The target is a DUF1330 domain-containing protein from Sphingomonadaceae.

Target sequence: MKTMLRAGLMAAALTCAAPLLAQTYPADPGDFTDVSMIKVLPGGDTAYTQFLATEWKKQQEFAKSQGWIKSYKVMSNLYPREGEPDLYLMVTYADMPNAQAAMKQRDAYLAWQKKSLQTLDQESGDRGKFRTLVGSMLWGEVILK

Starting binder sequence: SNSKYRLIFNEGGGEELNKSLNASIEFAPLQEKLHNAGKSDDEVIETLREFIRPFARKFAADLYLVSKAAEFFEAHGKPELAERIRREL

Predicted complex (target, then binder):
């Protein structure tokens, strides 16, 4: 069925498609964001928000002061659908730490807190009366060219 | 045991980030082993592809691991292999 015009278009399309298929991918990786998903229990909103405004914020300010993180934010899901979290606690890294750096960061954080991992785990468990930990995600920013 | 690395300052966070950290613990020695064993560039590329495939579920995670592998071979005097890694993986 191909006419000379269609054959020319197919050849041109294959030539154009080949360069497009060989082109540099049209996006670069950006920052990485650790996202904690939180469901706030009935009656827990004020107490949990107080924790975020004090202890959680202080923890992130310390991490930022150490150069471990680039930024942090809390995002509220204004109209949660079924199964969606109420809050996203977001911590952004310019680059993911390697294992050695991660160990140093954890140890410095525990020293700053003056607490053991066990104590921090227990305190997290105690907040279970205000919220449920839904899980976490790792987001990669896509920088469109 | 609790041998895995964990970043702990984000309330309820870090699960997926810590998986990436633990994967990087396995990935770095692999690059060293391939380099020290004198594997051909084709064998290096294929081995890296096999390792990356199950961990690279999202666009940015793919590019991160590829970037780290390319950086390794550039630092070890193999810039042509690093370029192939960026192009082919």
């Amino acid at each position: 069925m191909k006419t000379m015009l269609r054959a020319g278009l197919m050849a041109a399309a294959l030539t154009c498609a080949a360069p497009l298929l060989a082109q540099t991918y049209p996006a670069d990786p950006g920052d990485f964001t650790d996202v904690s998903m939180i469901k706030v229990l009935p009656g827990g909103d004020t107490a949990y928000t107080q924790f975020l405004a004090t202890e959680w914020k202080k923890q992130q300010e310390f991490a930022k002061s150490q150069g471990w993180i680039k930024s942090y934010k809390v995002m509220s899901n204004l109209y949660p659908r079924e199964g969606e979290p109420d809050l996203y606690l977001m911590v952004t890294y310019a680059d993911m730490p390697n294992a050695q750096a991660a160990m140093k960061q954890r140890d410095a954080y525990l020293a700053w807190q003056k607490k053991s991992l066990q104590t921090l785990d227990q305190e997290s468990g105690d907040r279970g009366k205000f919220r449920t930990l839904v899980g976490s995600m790792l987001w990669g920013e896509v920088i469109l060219k | 045991s609790n041998s895995k690395y964990r970043l702990i300052f984000n309330e309820g966070g870090g699960e997926e980030l810590n998986k990436s950290l633990n994967a990087s613990i396995e990935f770095a020695p692999l690059q060293e082993k391939l380099h020290n064993a004198g594997k051909s560039d084709d064998e290096v590329i294929e081995t890296l592809r096999e390792f990356i495939r199950p961990f690279a579920r999202k666009f940015a995670a793919d590019l991160y691991l590829v970037s780290k592998a390319a950086e390794f071979f550039e630092a070890h005097g193999k810039p042509e292999l690093a370029e192939r890694i960026r192009r082919e993986l």

All structures here are computer models, and every effect on binding is predicted from them rather than measured.

## Mutant 1: A60L

A60L, in the binder's third helix, leaves predicted binding about the same. The alanine rests against target G140, whereas leucine reaches target Y25 and V142. The larger side chain seems to trade one small contact patch for another, and the starting sequence remains the best design so far.

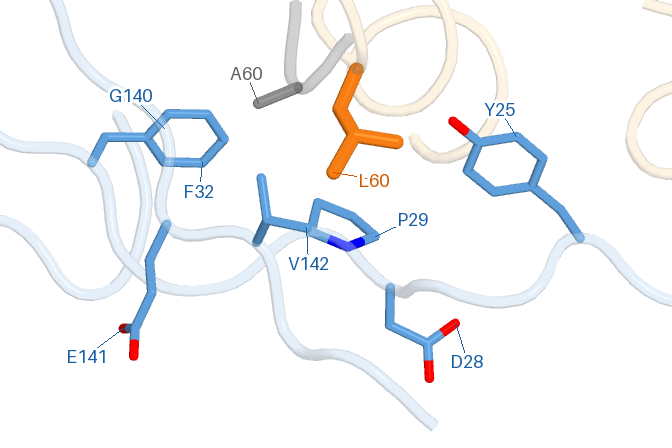
A60L near target Y25, G140 and V142, with the old side chain in gray, the new one in orange and target residues in blue. In every panel, a dashed line is a polar contact in that particular model; only those that persist from model to model count as bonds in the text.

## Mutant 2: E11S

E11S, in the binder's N-terminal loop, is disfavored by the calculation. The glutamate forms salt bridges with target R127 and R131, lies against target Y48, F51 and L89, and hydrogen-bonds through its backbone to target S36. The mutant cannot be placed reliably on the target, plausibly because a short, neutral serine cannot replace that charge pairing.

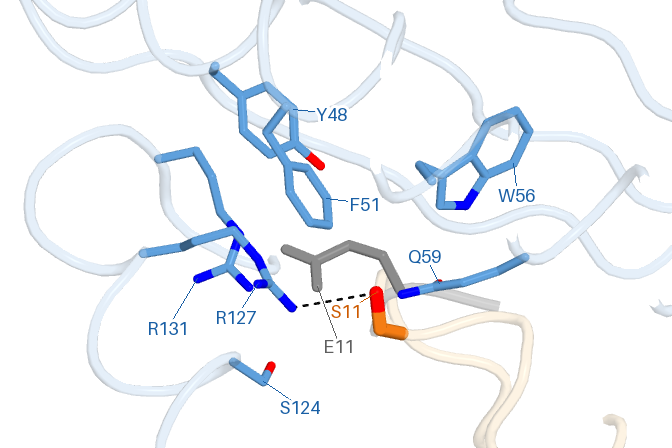
E11S with target Y48, F51, R127 and R131.

## Mutant 3: Y5F

Y5F makes no appreciable difference to the calculation. This loop tyrosine touches A99 and M103 on a target helix, while phenylalanine, lacking the hydroxyl, holds no consistent contact. Binder E11 gains packing against target R127, so either the loss is offset or position 5 contributes little. Tyrosine stays.

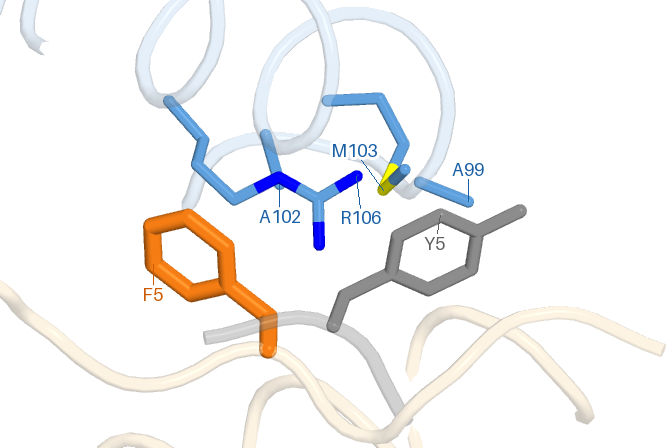
Y5F beside target A99, A102 and M103.

## Mutant 4: G14N and Y64E

G14N with Y64E is predicted to bind worse. The backbone of binder G14, in the loop, hydrogen-bonds to target D34. Binder Y64, in the third helix, covers target F32 and M96 and hydrogen-bonds to the latter's backbone. A carboxylate probably suits that nonpolar patch poorly, but the mutant's placement is uncertain and either mutation could be responsible.

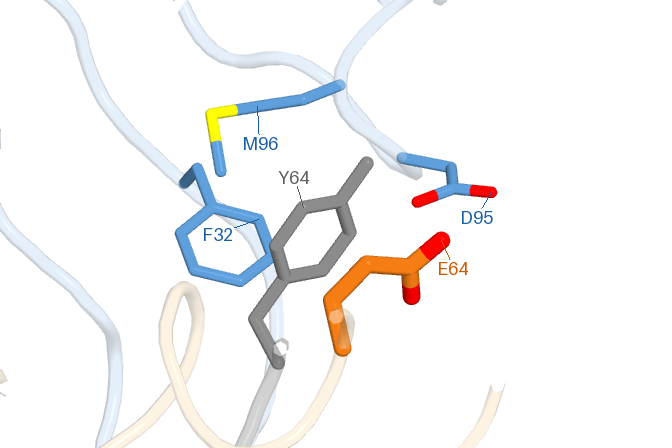
Y64E, laid onto the earlier design's pose, with target F32, D95 and M96.

## Mutant 5: E16P and F59I

With E16P and F59I, the modelled interface deteriorates. Binder E16, early in the first helix, lies against target M137 and L138, while binder F59, in the third, meets target Y25, A27 and V142. No dependable arrangement emerges for the mutant. Proline restricts the backbone and lacks an amide hydrogen, which might disturb the fit to the target strand, though its effect is not isolated.

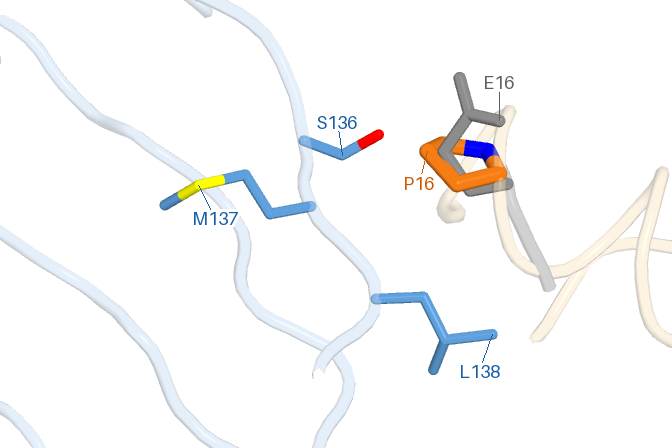
E16P alongside target S136, M137 and L138.

## Mutant 6: G14E

The calculation disfavors G14E. The model no longer settles on a binding mode, so the fate of the backbone hydrogen bond to target D34 is unknown. Glycine fits tight spaces and adopts backbone angles that other residues resist. A need for either property would fit both this result and mutant 4.

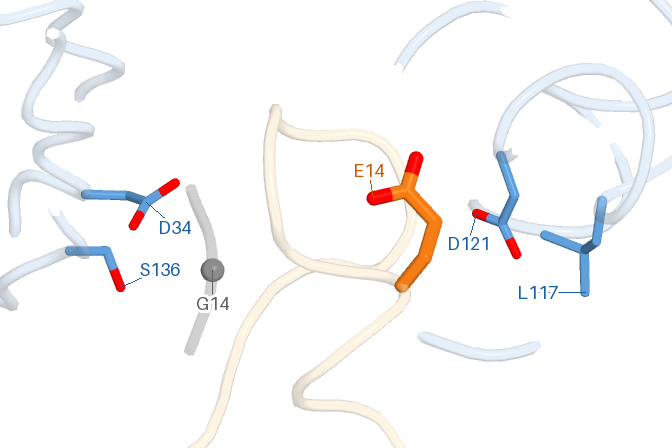
G14E, laid onto the earlier design's pose, among target D34, L117, D121 and S136.

## Mutant 7: E16H and Y64V

Combining E16H and Y64V weakens predicted binding. The original residues touch target M137 and L138, and target F32 and M96, respectively, but the new complex is too uncertain to read. Valine may be too short to cover the tyrosine's patch, although the histidine could also contribute.

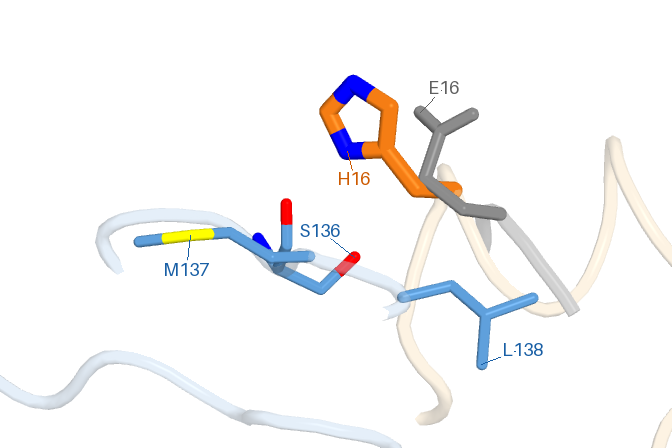
E16H next to target S136, M137 and L138.

## Mutant 8: E11M and F59R

E11M together with F59R is disfavored. Methionine removes the charge that pairs with target R127 and R131, and arginine brings a charge to the largely nonpolar surface of target Y25, A27 and V142. Either could be costly, and there is no trustworthy model of the complex to distinguish them.

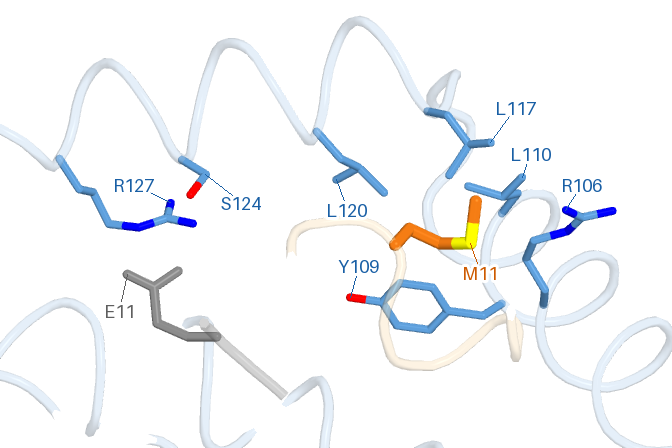
E11M, laid onto the earlier design's pose, near target L120, S124 and R127.

## Mutant 9: S20F

S20F, in the first helix, is predicted to bind far better. Serine only grazes target M96 and L138, whereas phenylalanine sits against both and reaches target F32. The ring probably fills a hydrophobic hollow that the small polar side chain leaves vacant.

Elsewhere, binder E11 and E16 gain hydrogen bonds to target S124 and S136, respectively, while binder G12 loses its backbone bond to target S36. This mutant becomes the best design so far.

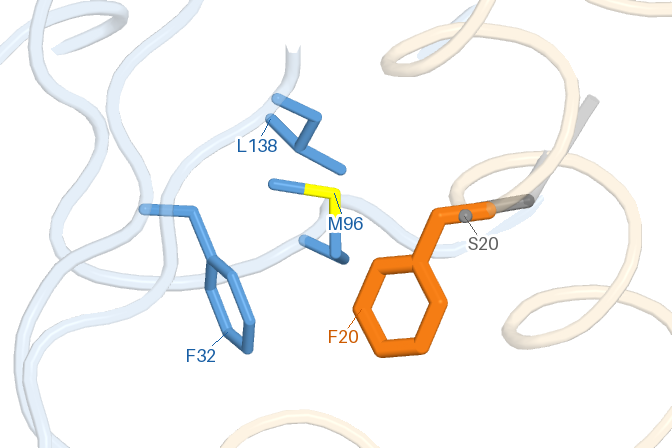
S20F with target F32, M96 and L138.

## Mutant 10: L21M and A61W

Adding L21M and A61W to the S20F design makes the modelled interface deteriorate. Methionine keeps the leucine's contacts with target M96 and P97. Tryptophan reaches target P29, F32, G140 and E141, where alanine has no lasting partner. However, the hydrogen bonds from binder E11 and E16 to target S124 and S136 disappear, suggesting that added bulk in one place can cost fit in another.

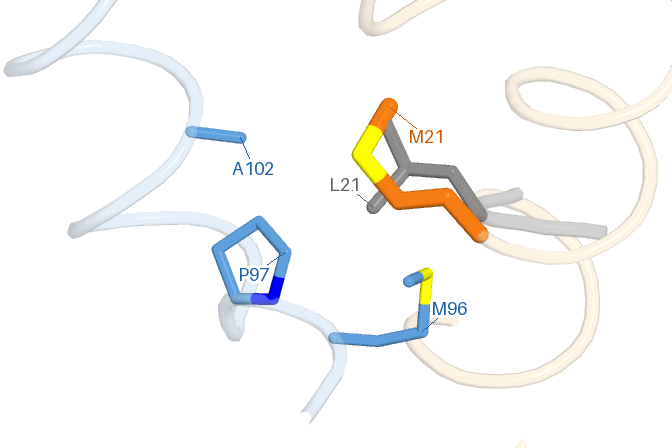
L21M beside target M96, P97 and A102.

## Mutant 11: N10L and A60E

N10L with A60E is predicted to bind worse. The loop asparagine hydrogen-bonds to target D34, W56 and the backbone of L89. Leucine's side chain can form none of these bonds and instead leans on target W56 and Q59. Glutamate at binder position 60 gives up the contact with target G140. The lost polar network is a likely cause, though the pair leaves this open.

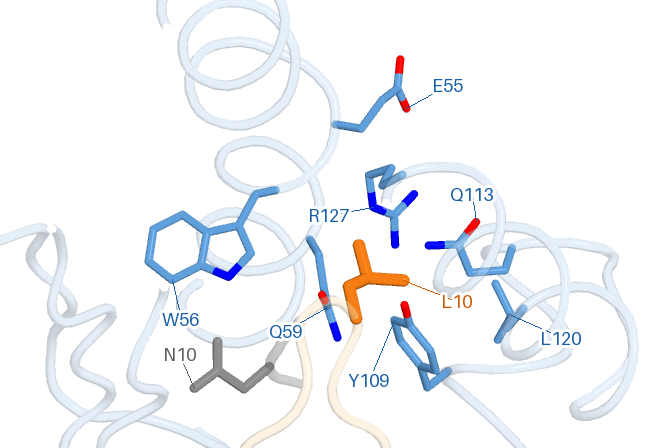
N10L, with the old binder laid onto the new pose, near target W56, Q59 and R127.

## Mutant 12: L63W

L63W, in the third helix, is disfavored by the calculation. Tryptophan touches the same target residues as leucine, Y25, A27, D28 and P29, so its size brings no new partner. Binder E11 loses its hydrogen bond to target S124, but other contacts are gained, and these shifts do not clearly explain the result.

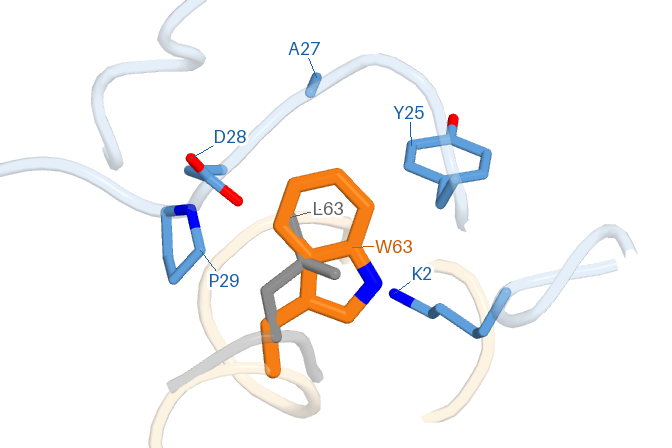
L63W against target Y25, A27, D28 and P29.

## Mutant 13: E11M

With E11M alone, the modelled interface deteriorates. The salt bridges to target R127 and R131 vanish, along with hydrogen bonds to target S36 and S124, and methionine lies against target L120 and D121 instead. Since methionine is about as long as glutamate, the carboxylate appears to be what this site needs.

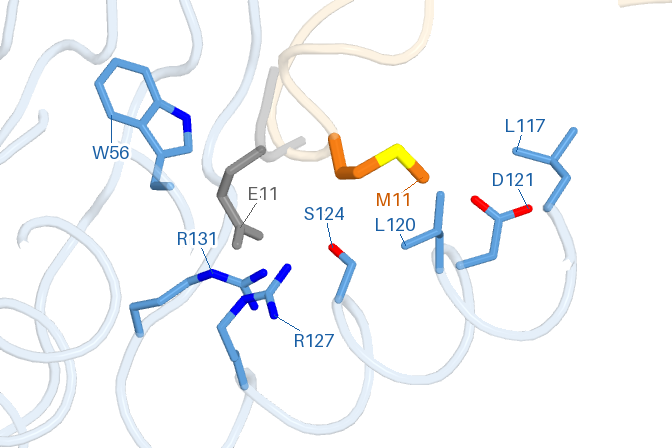
E11M among target L120, D121, R127 and R131.

## Mutant 14: F9P and E16D

F9P and E16D together leave predicted binding essentially unchanged. The loop phenylalanine contacts target A63, W68, I69, Y93 and Y109. Proline keeps only the last, and the backbone hydrogen bond moves from target Q60 to Q59. Aspartate retains target L138 but loses S136 and M137. New contacts, including binder I8 against target W68, may compensate. Neither mutation is carried forward.

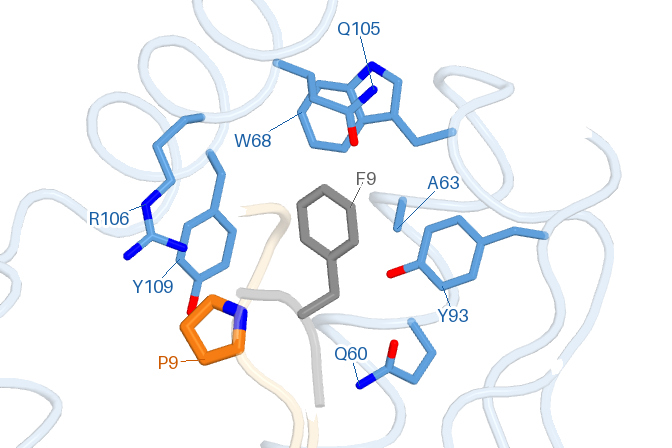
F9P with target Q60, W68, Y93 and Y109.

## Mutant 15: F59I and D62R

F59I with D62R, both in the third helix, is favored by the calculation. In the S20F design, binder F59 only skims target Y25 and V142, while isoleucine nestles against them. Arginine brushes target Y25, where aspartate has no stable contact. Binder E11 also gains a hydrogen bond to target Y48, and binder E16 one to the backbone of target M137.

Closer nonpolar packing may help, but neither mutation can be credited alone. Both join S20F in the best design so far.

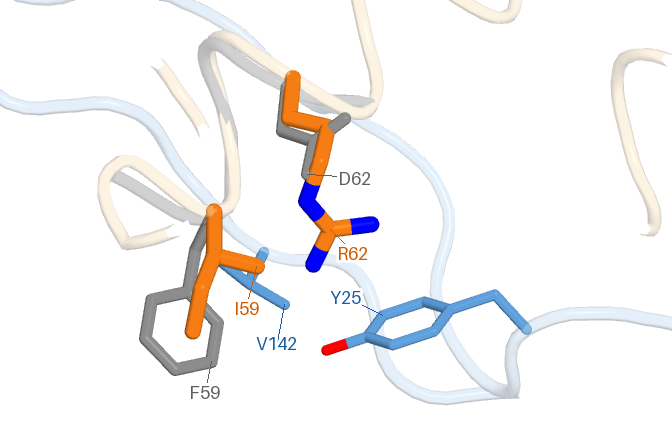
F59I and D62R near target Y25 and V142.

## Mutant 16: I25T

I25T, in the first helix, is predicted to bind worse. Isoleucine rests on target N98 and A99, whereas the smaller, more polar threonine scarcely reaches A99. Neighboring binder S24 also loses touch with target M96. A larger nonpolar side chain seems to keep this part of the helix seated.

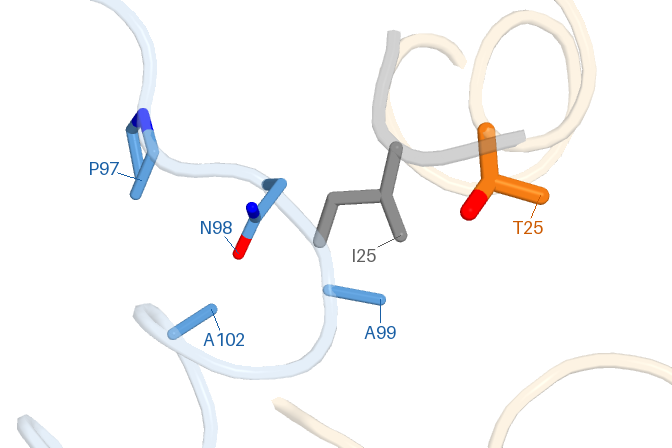
I25T beside target P97, N98 and A99.

## Mutant 17: F9P and E16A

The calculation is about indifferent to F9P with E16A. Proline again keeps only target Y109 among the ring's partners, and binder I8 again picks up target W68. Alanine still touches target M137 and L138 and bonds to target S136 through its backbone. Neither original side chain appears essential, but the best design so far is unchanged.

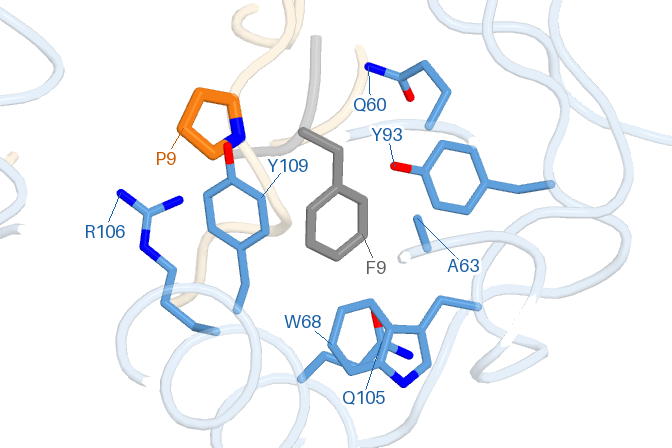
F9P near target A63, W68, Y93 and Y109.

## Mutant 18: E11T and A60Y

E11T with A60Y is predicted to bind far worse. Threonine loses the salt bridges to target R127 and R131, and adjacent binder N10 loses its hydrogen bonds to target W56 and L89. Tyrosine extends beyond target G140 to P29, F32 and E141, and bonds to the backbone of target G30. Given the other substitutions at position 11, a loosened loop is a likely cause, though the tyrosine may add to the damage.

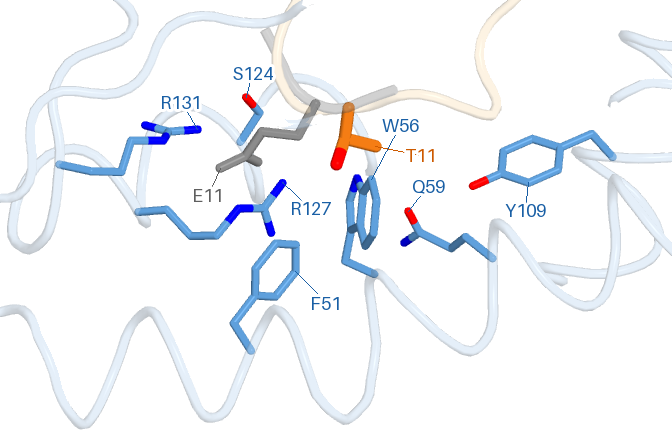
E11T among target Q59, Y109, S124, R127 and R131.

## Mutant 19: I8F and A61W

The modelled interface deteriorates with I8F and A61W. The loop isoleucine fits against target Y109, L110 and L117, while phenylalanine touches target R106 and Y109. Tryptophan finds no steady partner, where alanine lightly touches target F32, and binder G14 loses its bond to target D34. Leaving the target leucines may matter, but A61W also appears in disfavored mutant 10, so the cause is unresolved.

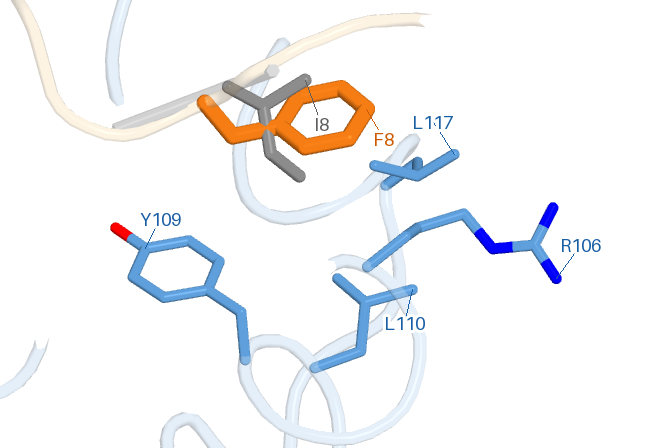
I8F with target R106, Y109, L110 and L117.

## What the target wants from a binder

The best design overall carries S20F, F59I and D62R, and is predicted to bind far better than the start.

Final binder sequence: SNSKYRLIFNEGGGEELNKFLNASIEFAPLQEKLHNAGKSDDEVIETLREFIRPFARKIAARLYLVSKAAEFFEAHGKPELAERIRREL

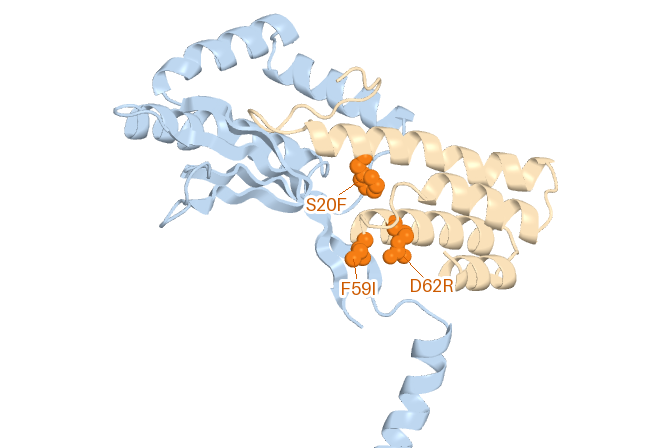
The final complex, with the target in pale blue, the binder in pale orange and the side chains from S20F, F59I and D62R as orange spheres.

The predictions favor a polar anchor in the binder's loop: glutamate at 11 for target R127 and R131, glycine at 14 beside target D34, and probably asparagine at 10 for its hydrogen bonds.

Along the binder's helices, they favor hydrophobic side chains sized to the available space. The clearest case is phenylalanine at 20, against target F32, M96 and L138. Isoleucine suits binder position 25 and leucine suits 63. Paired mutations also support isoleucine at 59 together with arginine at 62, and keeping tyrosine at 64. Binder positions 5, 9 and 16 tolerate some substitutions despite their contacts.

The calculations argue against removing the charge at binder position 11, adding a side chain at 14, or making 25 smaller and more polar. Every mutant with a large aromatic residue at 60, 61 or 63 is also disfavored, even when the new ring touches more of the target.